The starting design was a 124-residue nanobody modelled against a LytTR family transcriptional regulator from Bacteroidota, possibly a single domain of it. Measured binding plays no part here: every structure and outcome was computed.

Target: MEESPNNTLKPIVLKTSVGFIFYDYIEVIMCCADGNNTIVFTTLKESSVKILHRISYIEKKYQNEKFLRCHKSYMINLVYLEKLLVKTHQAQLKGGYTVPLSNDCWRKLRNLTETSI

Starting binder: QVKLEESGGGLVQAGGSLRLSCAASERTDSIKTMAWFRQAPGAEREFVAVINLDDGSTYYADSVKGRFTISRDNAKVTVYLQMNNLKREDTAVYFCAVSKYPVLASLVRYYKYWGQGTQVTVSS

Here is the predicted structure of the unmutated complex.
């Protein structure tokens, strides 16, 4: 008789104004900076949550090959990358989000598509 | 509570132009993105365009790219939708929506605050 995974804490733990919230890596679609805080966008019913950390703190703590700091104000989960928009240098994500890419990230992502396995 | 007022709708011949406006009446510093959606009779609300009020970045639906331009007033929480080369399929009620998050979002569920809409009718 197996219990659900609710006995195991999810690996991403983020501070909110009222406590801590737990996410799996695949539940996080993207983050955007909001002053000293971060807005995290998720696949869950509560689709966005304000986190009391800077985006750079979250980036450093949860380094992951799937997460990309694609802009000074945005971090995306590459699992949700849907389109690269050539004319505007933007990434479109599953879930209906469009974010800018820094020049470095544009080149990195384009290189991945050219060398994709 | 954000109150949105759309204006500028009306009847126009195909190939013509209209300019829609949307003004937010409250809390200008808490609104980060403003978007236009439209709804034709019997259809679901469809994304048109969105602008980030802080950096001016935009995103457009493919059906309007190159014909419509979303822009902002530097001094107010007001956005405009310049609609050129209008077609019959552009006939719809156009809605303004706003979000406090600085992300260009194209889905209806992302937006909590909506205007009442303004009718645009394109005749042949």
């Amino acid at each position: 008789m197996e219990e659900s995974p609710n006995n195991t804490l999810k690996p991403i733990v983020l501070k909110t104004s009222v406590g801590f919230i737990f996410y799996d890596y695949i539940e996080v679609i993207m983050c955007c900076a909001d002053g000293n805080n971060t807005i995290v966008f998720t696949t869950l019913k509560e689709s966005s949550v304000k986190i009391l950390h800077r985006i750079s703190y979250i980036e450093k703590k949860y380094q992951n090959e799937k997460f990309l700091r694609c802009h000074k104000s945005y971090m995306i989960n590459l699992v949700y990358l849907e389109k690269l928009l050539v004319k505007t240098h933007q990434a479109q994500l599953k879930g209906g989000y469009t974010v800018p890419l820094s020049n470095d990230c544009w080149r990195k992502l384009r290189n991945l598509t050219e060398t994709s396995i | 509570q954000v109150k949105l007022e759309e204006s500028g709708g009306g009847l126009v011949q195909a190939g013509g132009s209209l300019r829609l406006s949307c003004a937010a009446s409250e809390r200008t510093d808490s609104i980060k993105t403003m978007a236009w959606f439209r709804q034709a009779p019997g259809a679901e609300r469809e994304f048109v365009a969105v602008i980030n009020l802080d950096d001016g970045s935009t995103y457009y639906a493919d059906s309007v790219k190159g014909r419509f331009t979303i822009s902002r007033d530097n001094a107010k929480v007001t956005v405009y939708l310049q609609m050129n080369n209008l077609k019959r399929e552009d006939t719809a009620v156009y809605f303004c929506a706003v979000s406090k998050y600085p992300v260009l979002a194209s889905l209806v569920r992302y937006y909590k605050y909506w205007g009442q809409g303004t009718q645009v009718t394109v005749s042949s």

Residues are numbered sequentially along each chain, not by an antibody scheme. The binder's CDR3 lay across the target's strands, with Y101, P102, V103, A105 and Y110 covering a largely hydrophobic patch of target M30, C32, I39, F41 and Y97. Binder L104 and S106 paired backbone to backbone with target T98 and G96, while Y59 of CDR2 rested on target L85, Q92 and T98. Each variant was built from, and compared with, the incumbent, the best design up to that point.

## Variant 1

V103I+L104Y altered two CDR3 neighbours. Binder V103 had sat against target M30, C32, F41 and Y97, and L104 against target T98. The predicted grip loosened greatly, and no reliable pose emerged. Either larger side chain may have crowded the site.

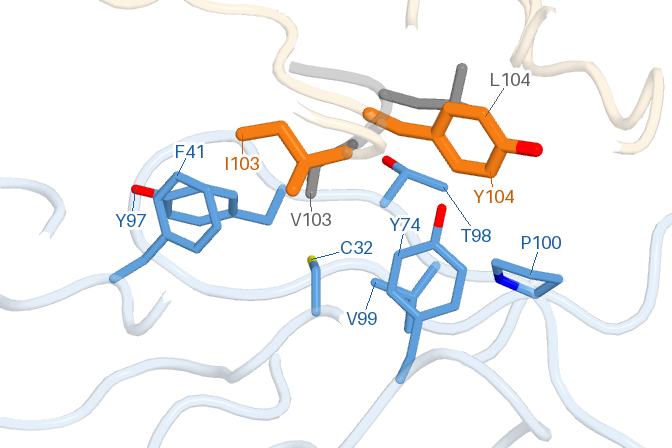
V103I+L104Y near target C32, F41, Y97 and T98, with old side chains gray, new ones orange and target residues blue. Only one of the repeated predictions is pictured each time, with dashes for its possible hydrogen bonds; the text goes by what most predictions agree on, which may be fewer bonds.

## Variant 2

In Y59K+L107A, the binder's tyrosine had packed on target L85, Q92 and T98 and hydrogen-bonded to Q92, while the leucine had touched target G95. The predicted consequence was a large loss, with no dependable pose. Both changes removed packing surface, a plausible cause.

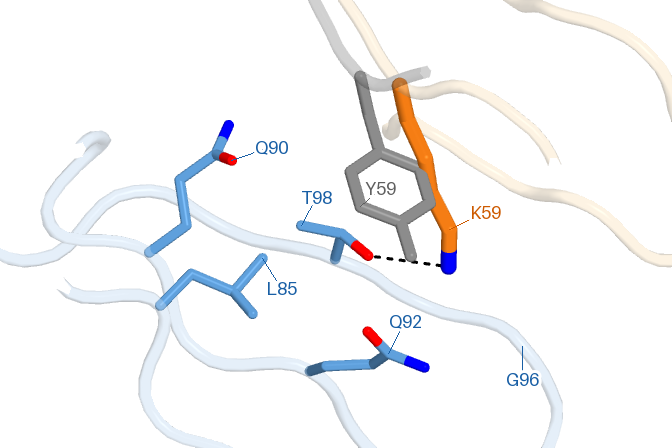
Y59K beside target L85, Q92 and T98.

## Variant 3

D54R+Y110F replaced binder D54, which had no lasting contact, and Y110, which lay on target F41 and Y97. Predicted binding went up, and this became the incumbent. F110 kept both aromatic partners, so the hydroxyl seemed dispensable. Binder R54 and N52 each gained a hydrogen bond to target Y74, which may explain the improvement, though neither change was tried alone.

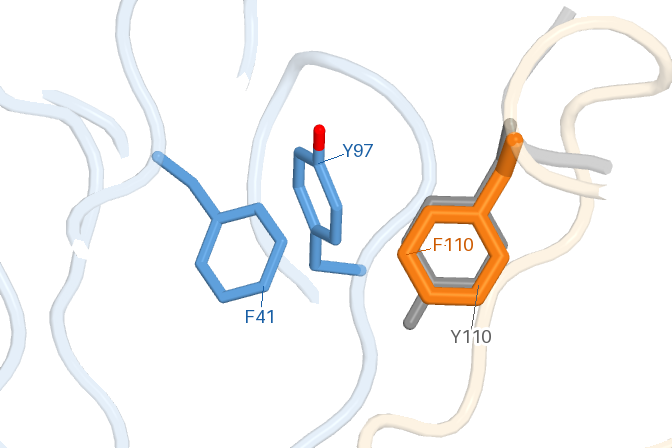
Y110F beside target F41 and Y97.

## Variant 4

Y59Q+R109Q changed the binder's tyrosine on target L85, Q92 and T98, and an arginine that grazed target K45. What followed was an impairment of predicted binding. Q59 only brushed the tyrosine's partners, and Q109 made no lasting contact. Glutamine can hydrogen-bond, but probably could not replace the ring's broad face.

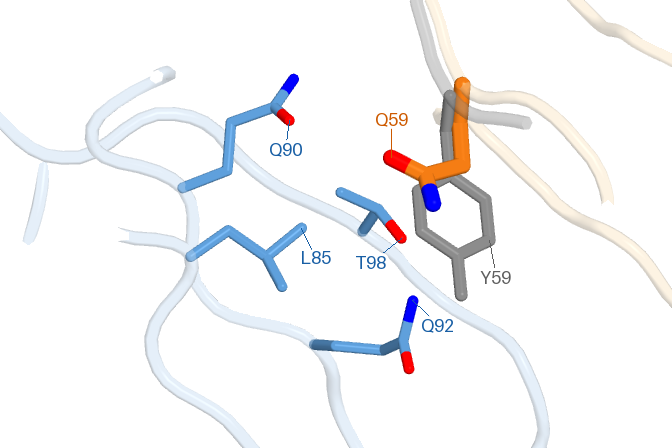
Y59Q among target L85, Q90, Q92 and T98.

## Variant 5

D55Y+Y59R paired a change at binder D55, which had no regular partner, with another replacement of the tyrosine by target Q92. The modelled grip was much loosened, leaving no trustworthy pose. Arginine may have been too flexible and polar for that spot, although the new tyrosine could also have interfered.

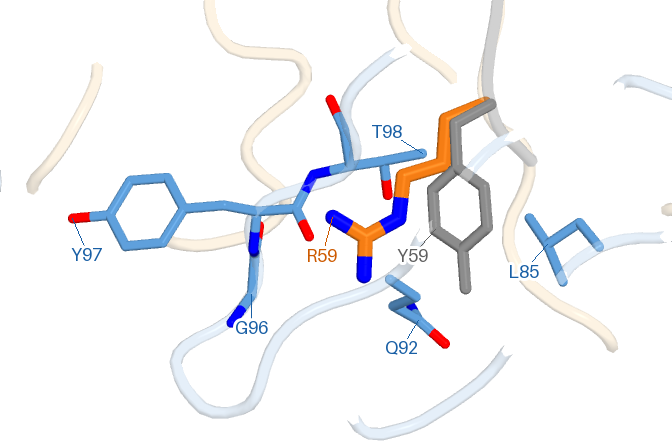
Y59R near target L85, Q92 and T98, overlaid on the incumbent's pose.

## Variant 6

Y59Q+P102A repeated the glutamine and replaced a binder proline that packed on target C32 and bonded through its backbone to target Y74. The computed result was a loss. Q59 again made only glancing contact, and A102 kept the backbone bond but not the packing. Binder R54 lost its bond to target Y74, while binder K32 gained a salt bridge with target D34 that apparently did not compensate.

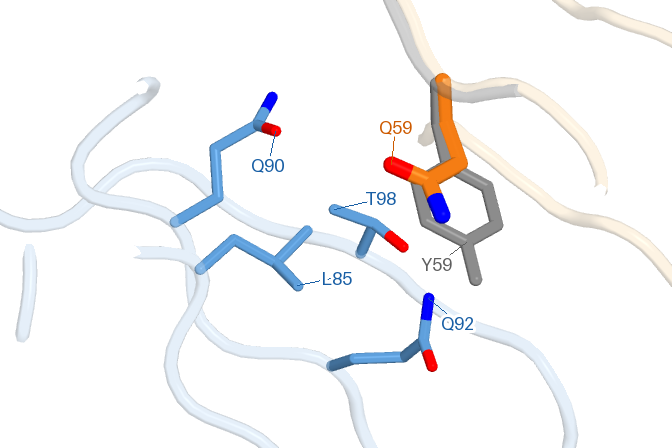
Y59Q with target L85, Q90, Q92 and T98.

## Variant 7

Y101F+L104Y changed the binder's ring on target I39 and F41 and its leucine on target T98. Predicted binding went down sharply, with no convincing pose. L104Y, shared with variant 1, was the likelier culprit, but the missing hydroxyl could not be cleared.

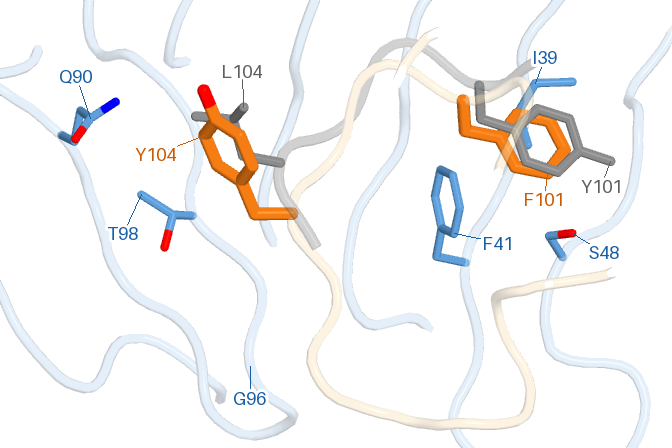
Y101F+L104Y near target I39, F41, S48 and T98.

## Variant 8

R54Y+L104Y replaced the binder arginine bonded to target Y74, along with the leucine on target T98. Severe impairment was predicted, and the pose was again uncertain. The same result with three different partner changes suggested that tyrosine fitted poorly at 104.

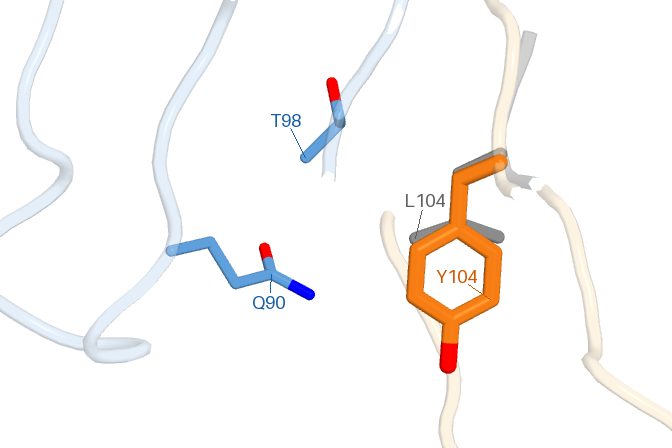
L104Y beside target Q90 and T98.

## Variant 9

L104D+F110W altered that same binder leucine and the ring lying on target F41 and Y97. The expected grip weakened drastically, and no pose was well supported. Aspartate may have put a charge where nonpolar packing was needed, or tryptophan may have been too bulky.

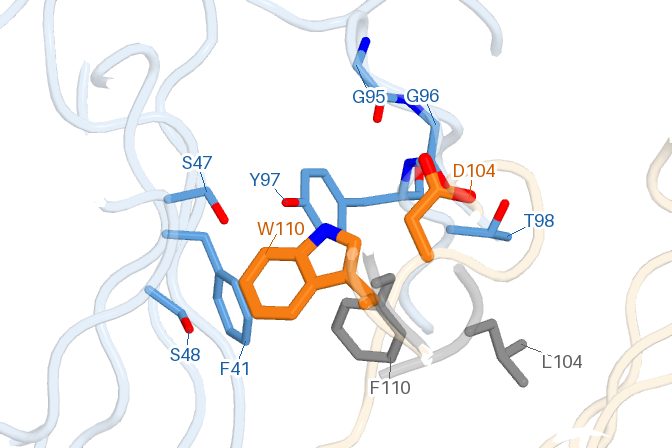
L104D+F110W near target F41, Y97 and T98, overlaid on the incumbent's pose.

## Variant 10

In D55G+S106P, binder D55 had lacked a stable contact, whereas S106 had bonded to the backbone of target G96 through both main chain and side chain. The prediction was a large loss, without a reliable pose. Proline has neither an amide hydrogen nor a hydroxyl, so it probably disrupted this anchor.

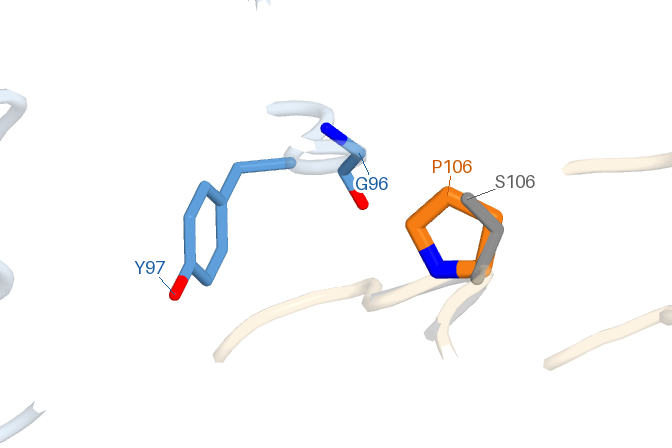
S106P beside target G96 and Y97, overlaid on the incumbent's pose.

## Variant 11

S57A+L104F changed a binder serine that skimmed target Q90 and the leucine on target T98. Computed binding fell steeply, and the binder found no clear placement. As phenylalanine fared like tyrosine, the trouble at 104 seemed to go beyond the hydroxyl to the ring itself.

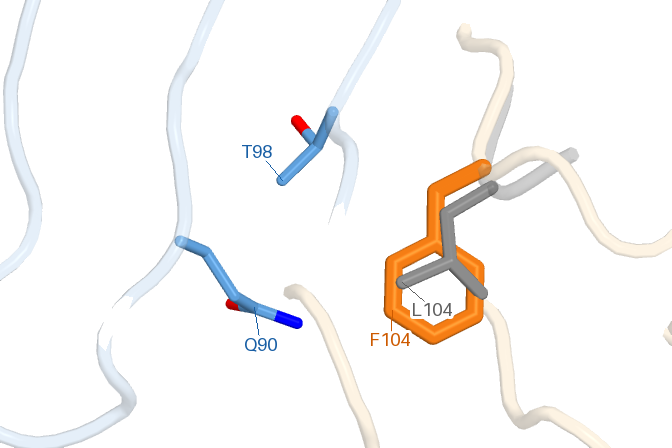
L104F beside target Q90 and T98.

## Variant 12

P102G+V103A trimmed the binder residues covering target C32 and, through the valine, M30, F41 and Y97. A major impairment was predicted, with no credible pose. Smaller side chains would have left this patch underfilled, and glycine may have made the loop too flexible.

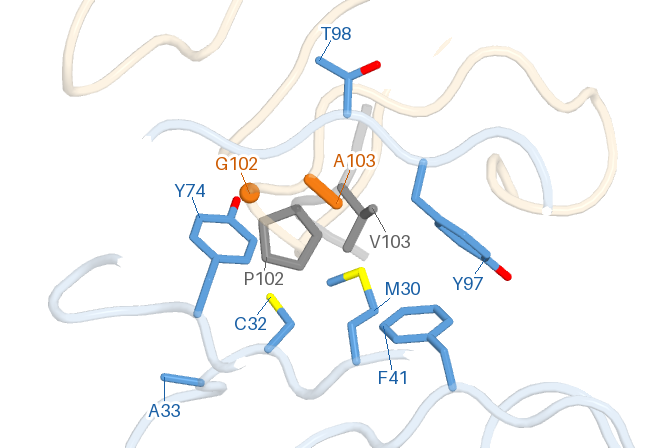
P102G+V103A near target M30, C32, F41 and Y97.

## Variant 13

N52D+A105I altered the binder asparagine bonded to target Y74 and the alanine on target Y97. The predicted grip tightened, and the variant became the incumbent. I105 reached target F41 as well as Y97, and binder Y101 gained a hydrogen bond to target S48, while D52 only grazed target Y74. Fuller nonpolar packing plausibly outweighed the lost bond, though the changes were not separated.

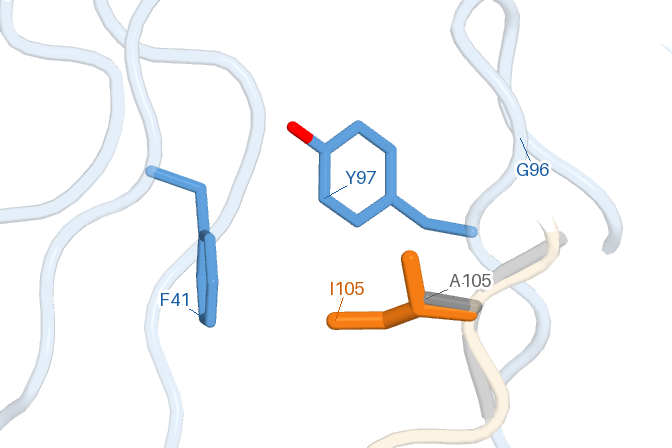
A105I beside target F41, G96 and Y97.

## Variant 14

R54G+V103F replaced the binder arginine bonded to target Y74 and the valine in the hydrophobic patch. The modelled consequence was a large loss, with no dependable pose. Isoleucine, alanine and now phenylalanine had all accompanied steep drops, suggesting a space closely matched to valine, although the arginine's removal may have contributed.

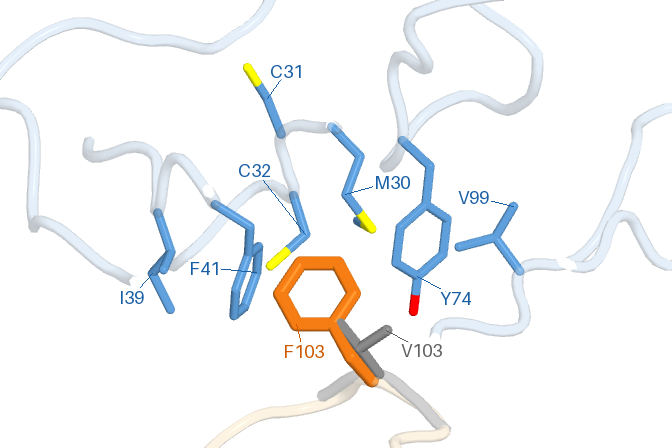
V103F near target M30, C32, I39 and F41, overlaid on the incumbent's pose.

## Variant 15

S106G+R109K changed the binder serine anchored to target G96 and an arginine that by then hydrogen-bonded to target S47. Predicted binding went far down. G106 kept the backbone pairing but lacked the side-chain bond, and K109 scarcely reached target S47. As with proline, losing the serine hydroxyl may have mattered, and so might the lost arginine bond.

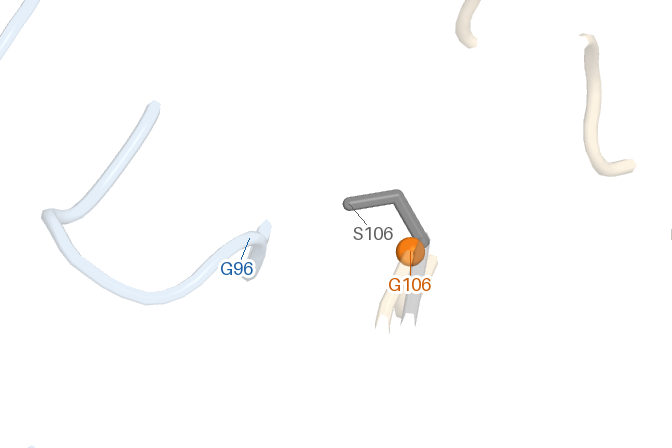
S106G beside target G96.

## Variant 16

I105L+V108P changed the binder isoleucine on target F41 and Y97 and a valine with no persistent contact. What followed was enhanced predicted binding, making this the incumbent. L105 packed only on target Y97, P108 had no steady partner, and binder R109 lost its bond to target S47. The contacts did not explain the gain; proline may have stiffened CDR3 in a suitable shape.

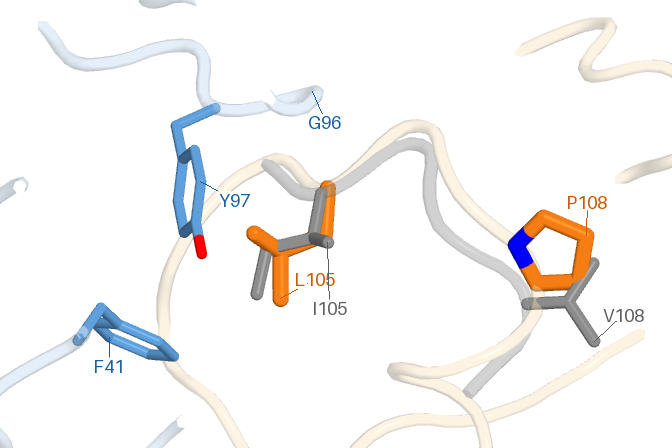
I105L+V108P near target F41, G96 and Y97.

## The final design

Variant 16 was the best overall, carrying N52D+D54R+A105L+V108P+Y110F relative to the start. It was predicted to bind far better than the starting design, and its interface was modelled with confidence. The original backbone pairing remained, joined by the bond from binder Y101 to target S48 and a salt bridge from framework D62 to target K83. Binder R54 was no longer among the firm contacts.

Final binder: QVKLEESGGGLVQAGGSLRLSCAASERTDSIKTMAWFRQAPGAEREFVAVIDLRDGSTYYADSVKGRFTISRDNAKVTVYLQMNNLKREDTAVYFCAVSKYPVLLSLPRFYKYWGQGTQVTVSS

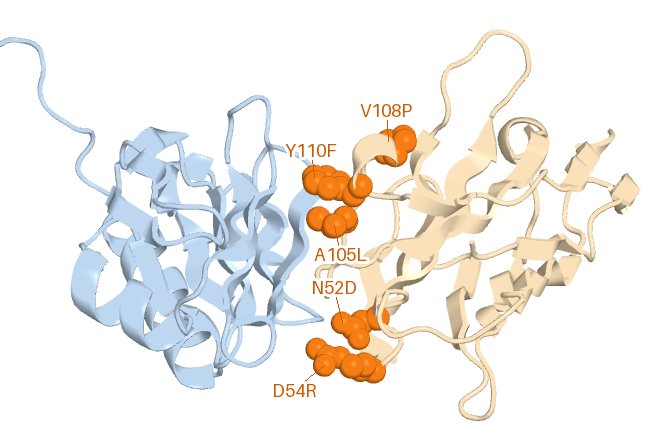
The final complex, with the target pale blue, the binder pale orange and side chains that differ from the start as orange spheres.

## What the target wants

The predictions favored a CDR3 that paired with the target's backbone at G96 and T98 while covering its hydrophobic patch. On the binder, that meant leucine at 104 and serine at 106 for the pairing, with P102 on target C32 and a valine at 103 against target M30, C32 and F41. Tyrosine suited 101, where it could pack on target I39 and F41 and bond to S48. A larger aliphatic residue at 105 and phenylalanine at 110 suited target Y97, and proline was accommodated at 108. In CDR2, the predictions favored tyrosine at 59, spread across target L85, Q92 and T98.

They disfavored rings or a negative charge at 104, any tested substitute for valine at 103, flexible polar side chains at 59, and removal of the proline at 102 or the serine at 106. Because changes always came in pairs, the preferences that recurred, at 59, 103 and 104, were the best supported.